Interviewer: The target is the transcriptional regulator YqjI from Hyphomicrobiales, possibly just one domain of it.

Target sequence: MVRHFHERPAEEGQGRFREYMMMARGGGGFGRGGFGGPFGFGDGDGPGRPGRFLGQGQIRLLVLHLIGEEPRHGYDIIKAIEEMSGGFYAPSPGVIYPTLSYLEEAGYVVAADDGNKKRYSITDEGSAYLADNMFEASMALKALSTIGDKMKRRKERHKAEAGPELPRSVDVAMLNLREVIARKLDDDPAAASEIVRALLEFTARYE

Starting nanobody, numbered sequentially: DVQLVESGGGLVQPGGSLRLSCAASESTFSIKQVAWYRQGPGEQRELVAVILSSGSTSYADSVKGRFTISRDNAKNMVYLLMSNLRPEDTAVYYCNRITGNPWGQGTQVTVSS

Here is the predicted structure of the unmutated complex.
Amino acid sequence: MVRHFHERPAEEGQGRFREYMMMARGGGGFGRGGFGGPFGFGDGDGPGRPGRFLGQGQIRLLVLHLIGEEPRHGYDIIKAIEEMSGGFYAPSPGVIYPTLSYLEEAGYVVAADDGNKKRYSITDEGSAYLADNMFEASMALKALSTIGDKMKRRKERHKAEAGPELPRSVDVAMLNLREVIARKLDDDPAAASEIVRALLEFTARYE
Amino acid sequence: DVQLVESGGGLVQPGGSLRLSCAASESTFSIKQVAWYRQGPGEQRELVAVILSSGSTSYADSVKGRFTISRDNAKNMVYLLMSNLRPEDTAVYYCNRITGNPWGQGTQVTVSS
Repeated sequence: MVRHFHERPAEEGQGRFREYMMMARGGGGFGRGGFGGPFGFGDGDGPGRPGRFLGQGQIRLLVLHLIGEEPRHGYDIIKAIEEMSGGFYAPSPGVIYPTLSYLEEAGYVVAADDGNKKRYSITDEGSAYLADNMFEASMALKALSTIGDKMKRRKERHKAEAGPELPRSVDVAMLNLREVIARKLDDDPAAASEIVRALLEFTARYE
Repeated sequence: DVQLVESGGGLVQPGGSLRLSCAASESTFSIKQVAWYRQGPGEQRELVAVILSSGSTSYADSVKGRFTISRDNAKNMVYLLMSNLRPEDTAVYYCNRITGNPWGQGTQVTVSS
């Protein structure tokens, strides 16, 4: 089964991190009702849909939080989210840029020209809104960083222990995959988020 | 790898006050947007108070009016002033960046007669 990233307007509600995480993993990770149990999947962008880890309202708060820490370009927001999750979650530009437009129209951020890009800064109204909703935002942020730490520990354990024992043919295929990805990233470092998405889609097939 | 280090806990009588401190384990680590959490006996860790880089604050309903979170940017410190303490405030208190970092050891606050 292949999953898409997907937006759903009804996902603007709030939820506790622990319950959100349990629902995200409850169907063997990313079943058809994965993020879409209370998470819902909107229209997807590709052949598979990793569940939307965060609802629309939570994505808005996450983006606003990152801009509140320091002014950022839209691409930097995507990278920051990817890094926080250890590569588990990387929202598409099709999610992030409409989110930025929403926040700008709501008066929570302002955009300024910075060469060929826009740099977004939080407004006083945006700071007040973030503070009022920070309890929900903090749950989503902790979810991302918890998963990121878990992914980092798994990666380091595999590296140190040569990984769990697999049949030789599978093990060799995994090693070759690692080499191909490494060469691709040497040539095109920007491909990382797409590679993560593809790996998550592949993984979901066997859950 | 950088932890925030909690301190200032202790034993205090109901109605008393206590000030907790939150500092980075490395002096160059910026404490930007920070939250205090607490975990009571047999309970799940819960969010207590938040302070943003802008200085804006937010509190759990259970502590509003009694707790004050503040920051001192010159010292790179965040504080939680707890006033009018109650037995139900007994917990291990943790501070953490909202973006995330490893949990520290926490600091024990015990409110009892």

Designer: Every structure here, and every gain, loss or tie in binding, comes from computation rather than measurement.

Interviewer: The first mutant is I98L/G100A, in CDR3. Ile98 rests against the target's His65, Met134 and Ser138, while Gly100 grazes its Lys142.

Designer: It is predicted to bind much more weakly, so the starting design remains the baseline. No reliable pose emerges, leaving no contacts to explain why.

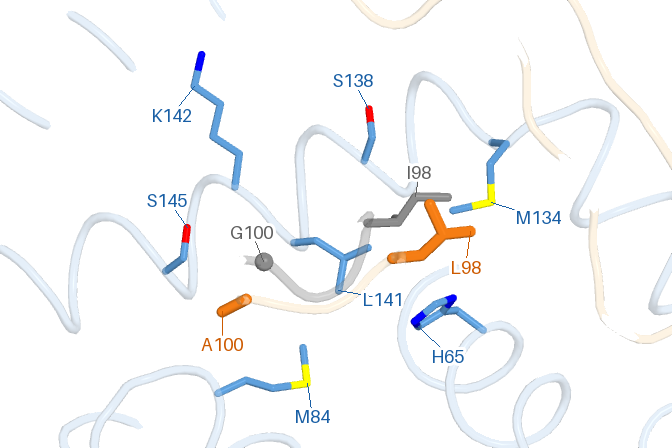
I98L/G100A near target His65, Met134 and Lys142, with old side chains gray, new ones orange and target residues blue. The close-ups each come from a single predicted structure, whose polar contacts are dashed; some don't hold up in repeat predictions, and the text doesn't count them.

Interviewer: What about S54R/I98L/T99W? Ser54 in CDR2 brushes target Ser127. In CDR3, Ile98 sits as before, and Thr99 hydrogen-bonds to target His65 and Glu69 and touches Met84.

Designer: This mutant is predicted to bind much more tightly and becomes the baseline. The pose shifts, and Arg54 forms a salt bridge with target Asp124. Leu98 contacts target His65 and Met134, while Trp99 hydrogen-bonds to Ser138 and lies against Leu141 and Lys142. The longer side chains plausibly reach more surface, though no single replacement can take the credit.

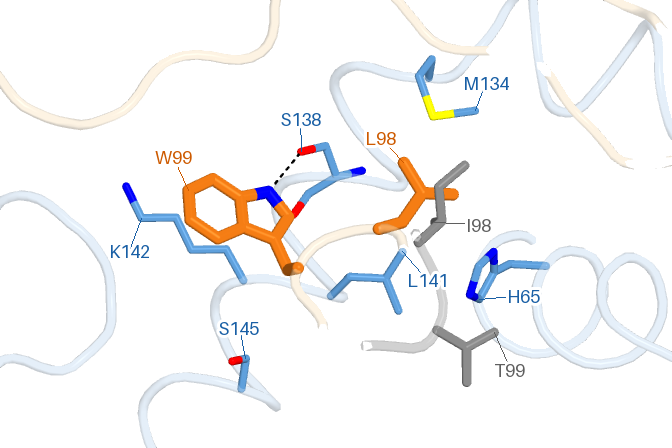
T99W and I98L near target Met134, Ser138 and Leu141, with the old binder overlaid on the new pose.

Interviewer: And L52N/R54H/S56H, all in CDR2? Leu52 contacts target Leu130, Ala131 and Met134, Arg54 pairs with Asp124, and Ser56 skims Ser127, Ala128 and Ala131.

Designer: The prediction is that it binds more weakly, so the baseline stays. In a shifted pose, Asn52 hydrogen-bonds to target Ser127 and His56 to Asp124, while His54 makes no salt bridge. The new bonds may not repay the loss of leucine's hydrophobic packing.

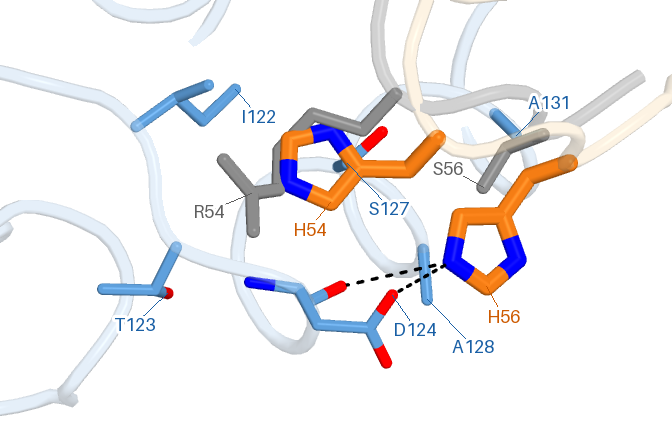
R54H and S56H near target Asp124, Ser127 and Ala128.

Interviewer: What does S56T do to that light touch on target Ser127, Ala128 and Ala131?

Designer: Predicted binding is about the same, and Ser56 stays. The pose moves, and Thr56 hydrogen-bonds to target Ser127 and meets Ala131, without evident benefit.

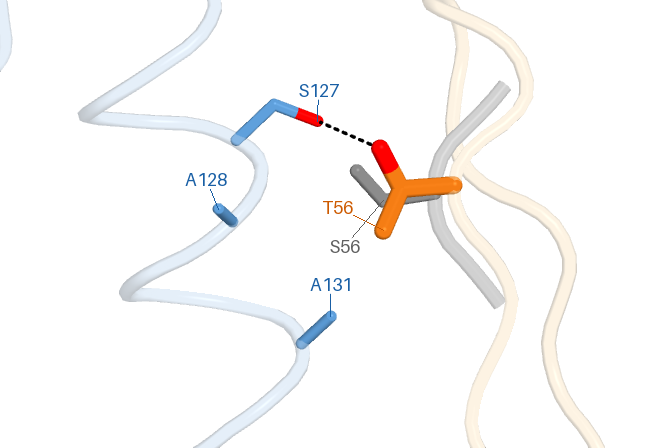
S56T beside target Ser127, Ala128 and Ala131.

Interviewer: In CDR1, Ile31 has no steady contact with the target. How does I31G fare?

Designer: It is predicted to bind more tightly and is carried forward. Gly31 only grazes target Glu69, but the binder's Gln33 gains a backbone hydrogen bond to that residue and packing against His65. Glycine's flexibility may let the loop settle better.

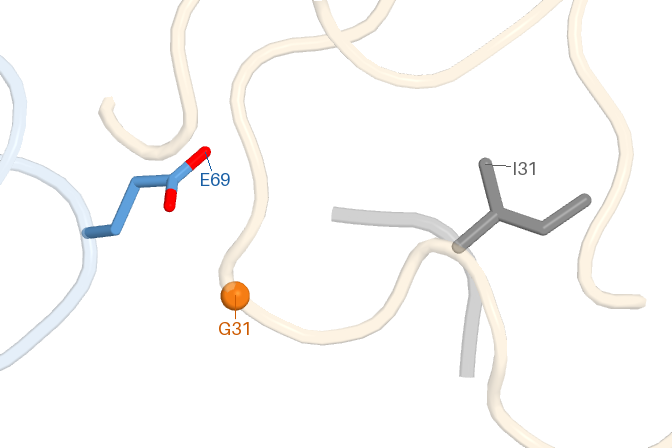
I31G near target Glu69, with the old binder overlaid on the new pose.

Interviewer: Take L98N. In this baseline, Leu98 nestles against target His65, Met134 and Leu141.

Designer: The mutant is predicted to bind far more weakly, so Leu98 stays. Asn98 makes only faint contact with target His65 and Glu69, and the binder's Leu52 loses Met134 too. Asparagine is similar in size but polar, which probably suits this greasy patch poorly.

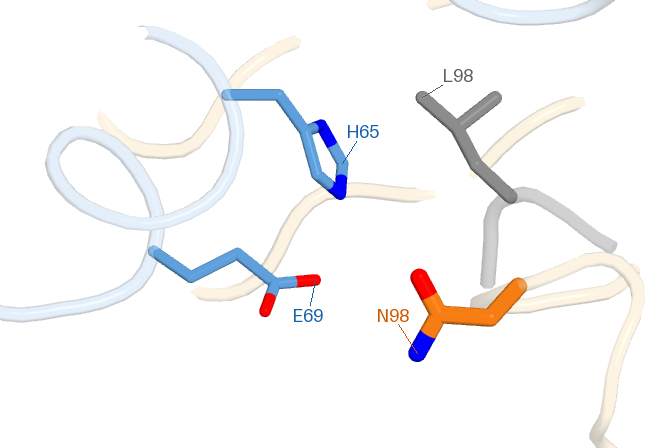
L98N near target His65 and Glu69, with the old binder overlaid on the new pose.

Interviewer: And W99S? Trp99 hydrogen-bonds to target Ser138 and, through its backbone, Ser145, and lies against Leu141 and Lys142.

Designer: The baseline holds, as this is expected to bind much more weakly. Ser99 merely brushes the target, and the binder's Leu52 and Ser58 both lose target Met134. Serine may be too short to brace the loop here.

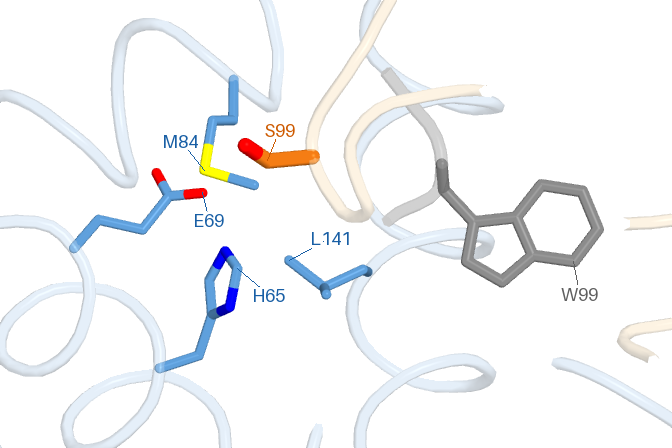
W99S near target His65, Glu69, Met84 and Leu141, with the old binder overlaid on the new pose.

Interviewer: T28D/G31R/Q33H changes CDR1. Thr28 has no steady contact, Gly31 grazes target Glu69, and Gln33 touches His65 and bonds to Glu69 through its backbone.

Designer: It is predicted to bind much more weakly and is dropped. Asp28 stays clear of the target, and Arg31 forms no salt bridge with Glu69. His33 touches target Gly68 and Glu69 but loses His65 and the backbone bond. Added bulk may unsettle the loop, though the replacements can't be separated.

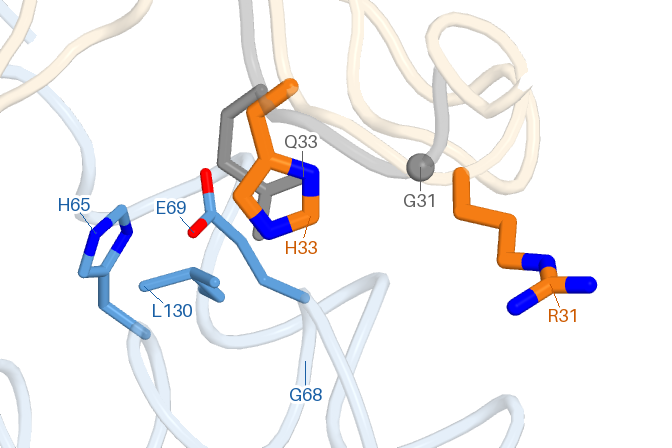
Q33H and G31R near target His65, Gly68 and Glu69.

Interviewer: How about S58L/Y59M/N101K? In CDR2, Ser58 hydrogen-bonds to the backbone of target Ala131 and touches Met134, while Tyr59 skims Phe135. Asn101 in CDR3 hydrogen-bonds to target Asp149.

Designer: Together they are predicted to make it bind far more weakly, leaving the baseline in place. Lys101 gains a salt bridge with target Asp149, and Met59 still skims Phe135. Leu58 contacts target Ala131 and Met134 but lacks serine's hydroxyl, so the lost hydrogen bond is one possible cause.

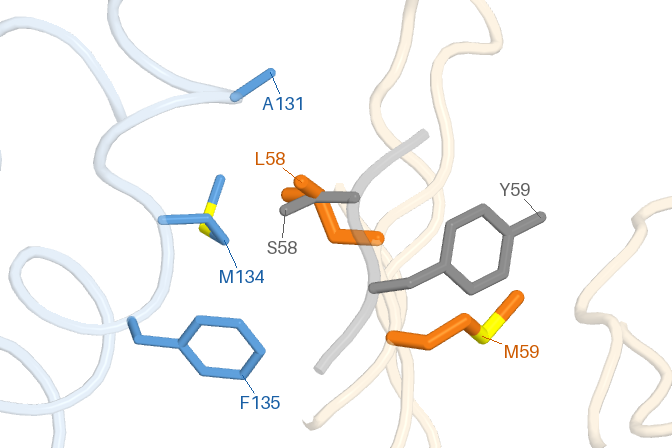
S58L and Y59M near target Ala131, Met134 and Phe135.

Interviewer: Ser53 in CDR2 hydrogen-bonds to the backbone of target Gly68. What happens with S53T?

Designer: Predicted binding is essentially unchanged, so Ser53 stays. Threonine keeps the bond, and its extra methyl seems to add nothing.

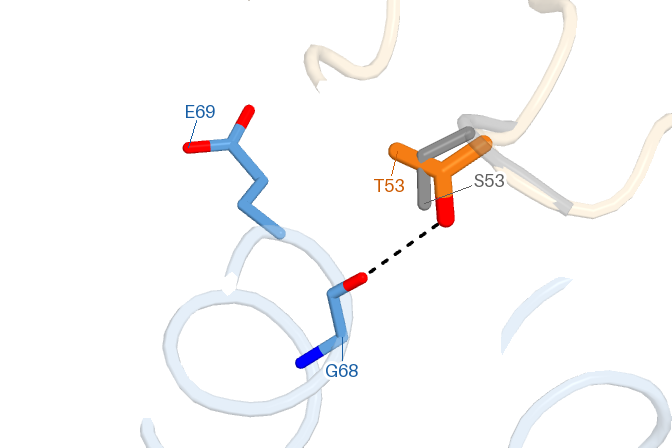
S53T beside target Gly68 and Glu69.

Interviewer: Consider R54S/L98F. Arg54 bonds to the backbone of target Ile122 and pairs with Asp124, while Leu98 contacts His65, Met134 and Leu141.

Designer: This one is predicted to bind more weakly and isn't kept. Ser54 trades arginine's contacts for a hydrogen bond to target Ser127. Phe98 keeps leucine's partners and adds target Ala137 and Ser138. Lost reach at 54 or crowding at 98 could be responsible.

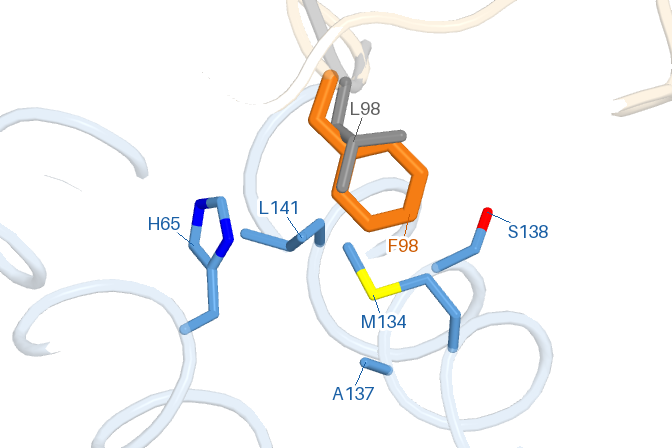
L98F near target His65, Met134, Ala137, Ser138 and Leu141.

Interviewer: And Q33N/S56N? Gln33 lies against target His65 and Glu69, with a backbone bond to the latter, while Ser56 just brushes Ala131.

Designer: The pair is predicted to bind more tightly, giving a new baseline. Asn33 keeps the backbone bond and adds a hydrogen bond to target His65, while Asn56 bonds to Ser127. The binder's Arg97 also regains its salt bridge with target Glu69. Short amides seem to fit these polar partners, though either replacement could carry the gain.

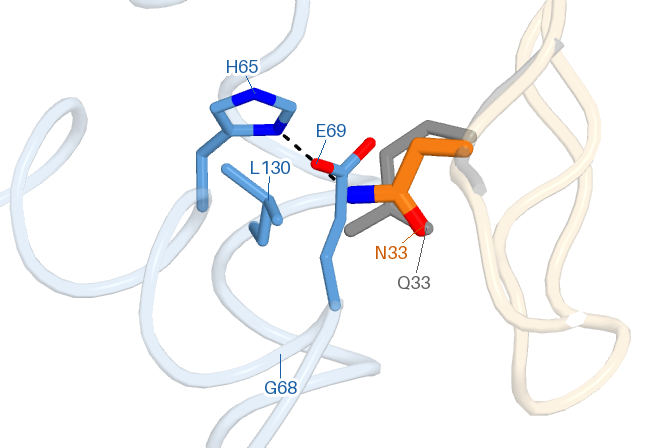
Q33N near target His65, Gly68 and Glu69.

Interviewer: What of R54Q? Arg54 now touches target Ile122 and Ser127 as well as pairing with Asp124.

Designer: It is predicted to bind about as tightly, and Arg54 stays. Gln54 loses the salt bridge but still contacts target Ile122, and hydrogen-bonds to Ser127 and the Gly68 backbone. That suggests a long polar side chain can serve without a charge.

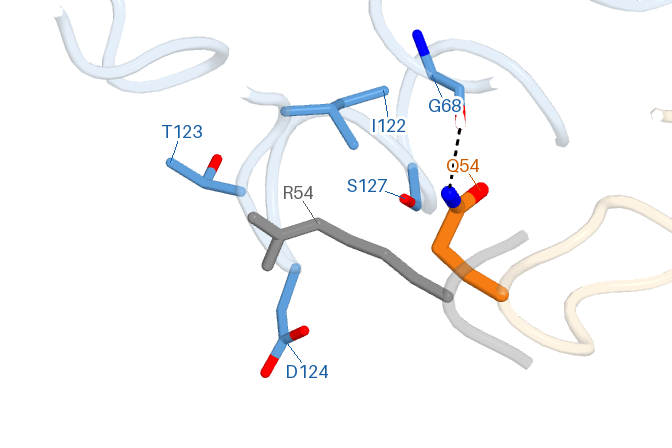
R54Q near target Gly68, Ile122, Asp124 and Ser127.

Interviewer: Take L52V/N56S. Leu52 covers target Leu130, Ala131 and Met134, and Asn56 hydrogen-bonds to Ser127.

Designer: The baseline stands, since this is predicted to bind much more weakly. Val52 reaches only target Ala131, and Ser56 loses its bond to Ser127. Valine is probably too short to span the hydrophobic patch, though the serine may share the blame.

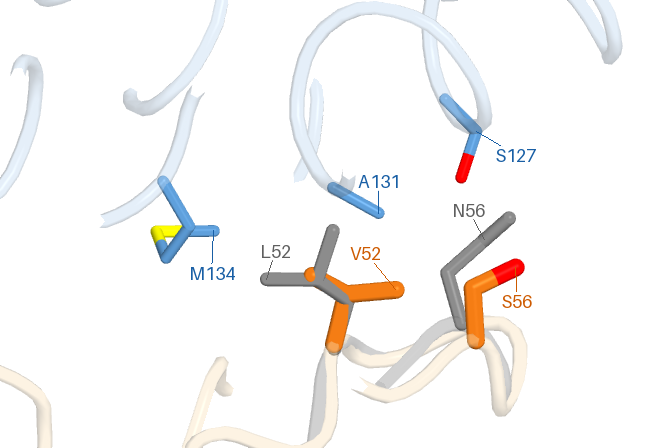
L52V/N56S near target Ser127, Ala131 and Met134, with the old binder overlaid on the new pose.

Interviewer: How does W99Q fare? Trp99 currently bonds to target Ser138 and lies along Leu141 and Lys142.

Designer: Predicted binding holds roughly level, and Trp99 is retained. The pose shifts, and Gln99 rests against target Met84 instead. Glutamine may be long enough to find support that serine couldn't, so the ring appears dispensable in this baseline.

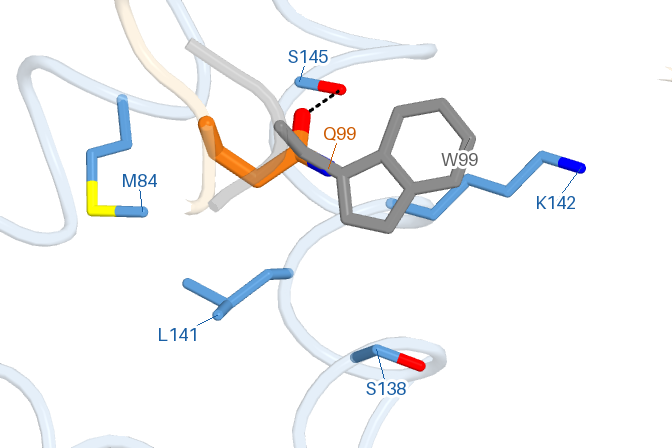
W99Q near target Met84, Ser138, Leu141 and Lys142.

Interviewer: Val50 in CDR2 touches target Met134. What about V50L?

Designer: It is expected to bind more weakly, so valine stays. Leu50 adds contact with target Phe135, but the binder's Ser58 loses Met134 and its Leu98 loses Leu141. The larger side chain may push its neighbors out of place.

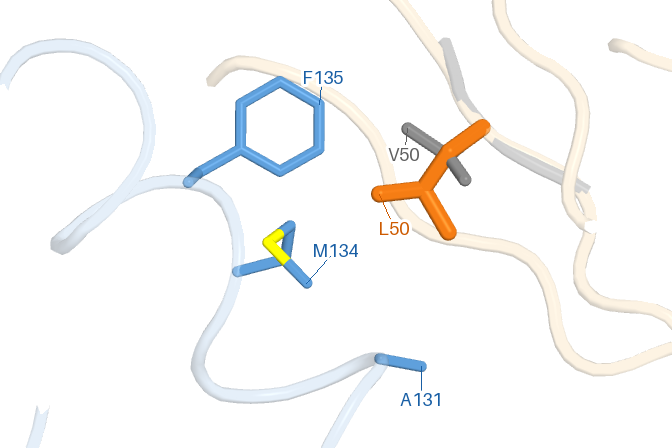
V50L near target Ala131, Met134 and Phe135.

Interviewer: And L52F/R97Q? Leu52 covers target Leu130, Ala131 and Met134, and Arg97 in CDR3 forms a salt bridge with Glu69.

Designer: That mutant is predicted to bind far more weakly and is set aside. Phe52 keeps leucine's partners, but neutral Gln97 only grazes target Glu69. The lost charge pair is a plausible cause, although the ring's bulk may also matter.

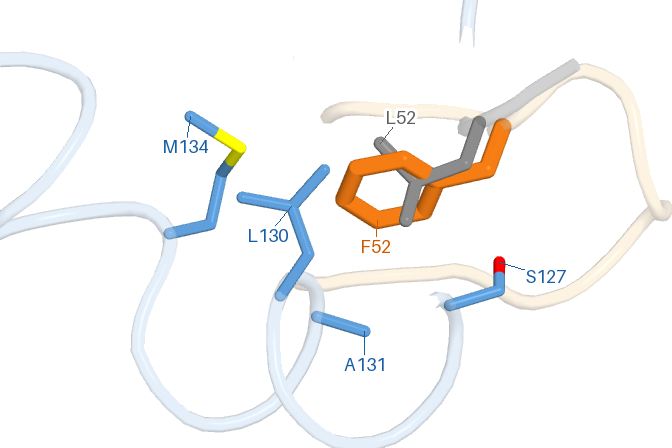
L52F near target Ser127, Leu130, Ala131 and Met134.

Interviewer: Which design comes out best overall?

Designer: The one carrying I31G/Q33N/S54R/S56N/I98L/T99W. It has a confidently modelled interface and is predicted to bind much more tightly than the start.

Its sequence: DVQLVESGGGLVQPGGSLRLSCAASESTFSGKNVAWYRQGPGEQRELVAVILSRGNTSYADSVKGRFTISRDNAKNMVYLLMSNLRPEDTAVYYCNRLWGNPWGQGTQVTVSS

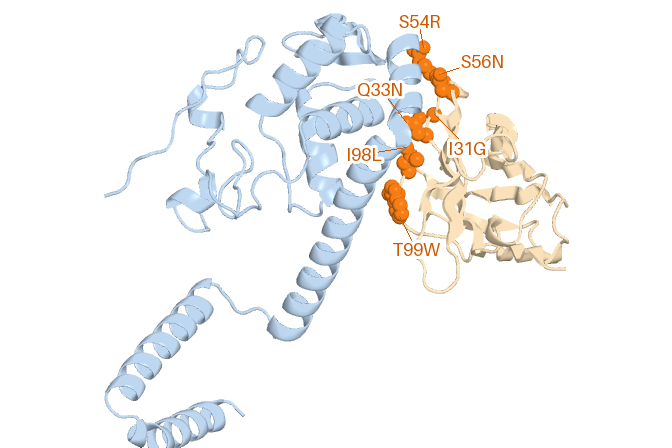
The whole final complex, with the target pale blue, the binder pale orange and side chains that differ from the start as orange spheres.

Interviewer: So what does this target want from a binder?

Designer: The predictions favor closely fitted hydrophobic side chains around the target's Met134: the binder's Val50, Leu52 and Leu98, with framework Leu47 and Ala60 against target Phe135. Around that core they favor polar partners, with Asn33 at target His65 and Glu69, Arg97 at Glu69 and Asn56 at Ser127. Small hydroxyl side chains at 53 and 58 reach the target's backbone, and glycine suits 31. Binder positions 54 and 99 seem to need reach, from arginine or glutamine at 54 and tryptophan or glutamine at 99.

They disfavor asparagine at 98, serine at 99 and leucine at 50. With less certainty, because those replacements come in groups, they also argue against changing Leu52, losing Ser58's hydroxyl, neutralizing Arg97 or adding bulk to CDR1.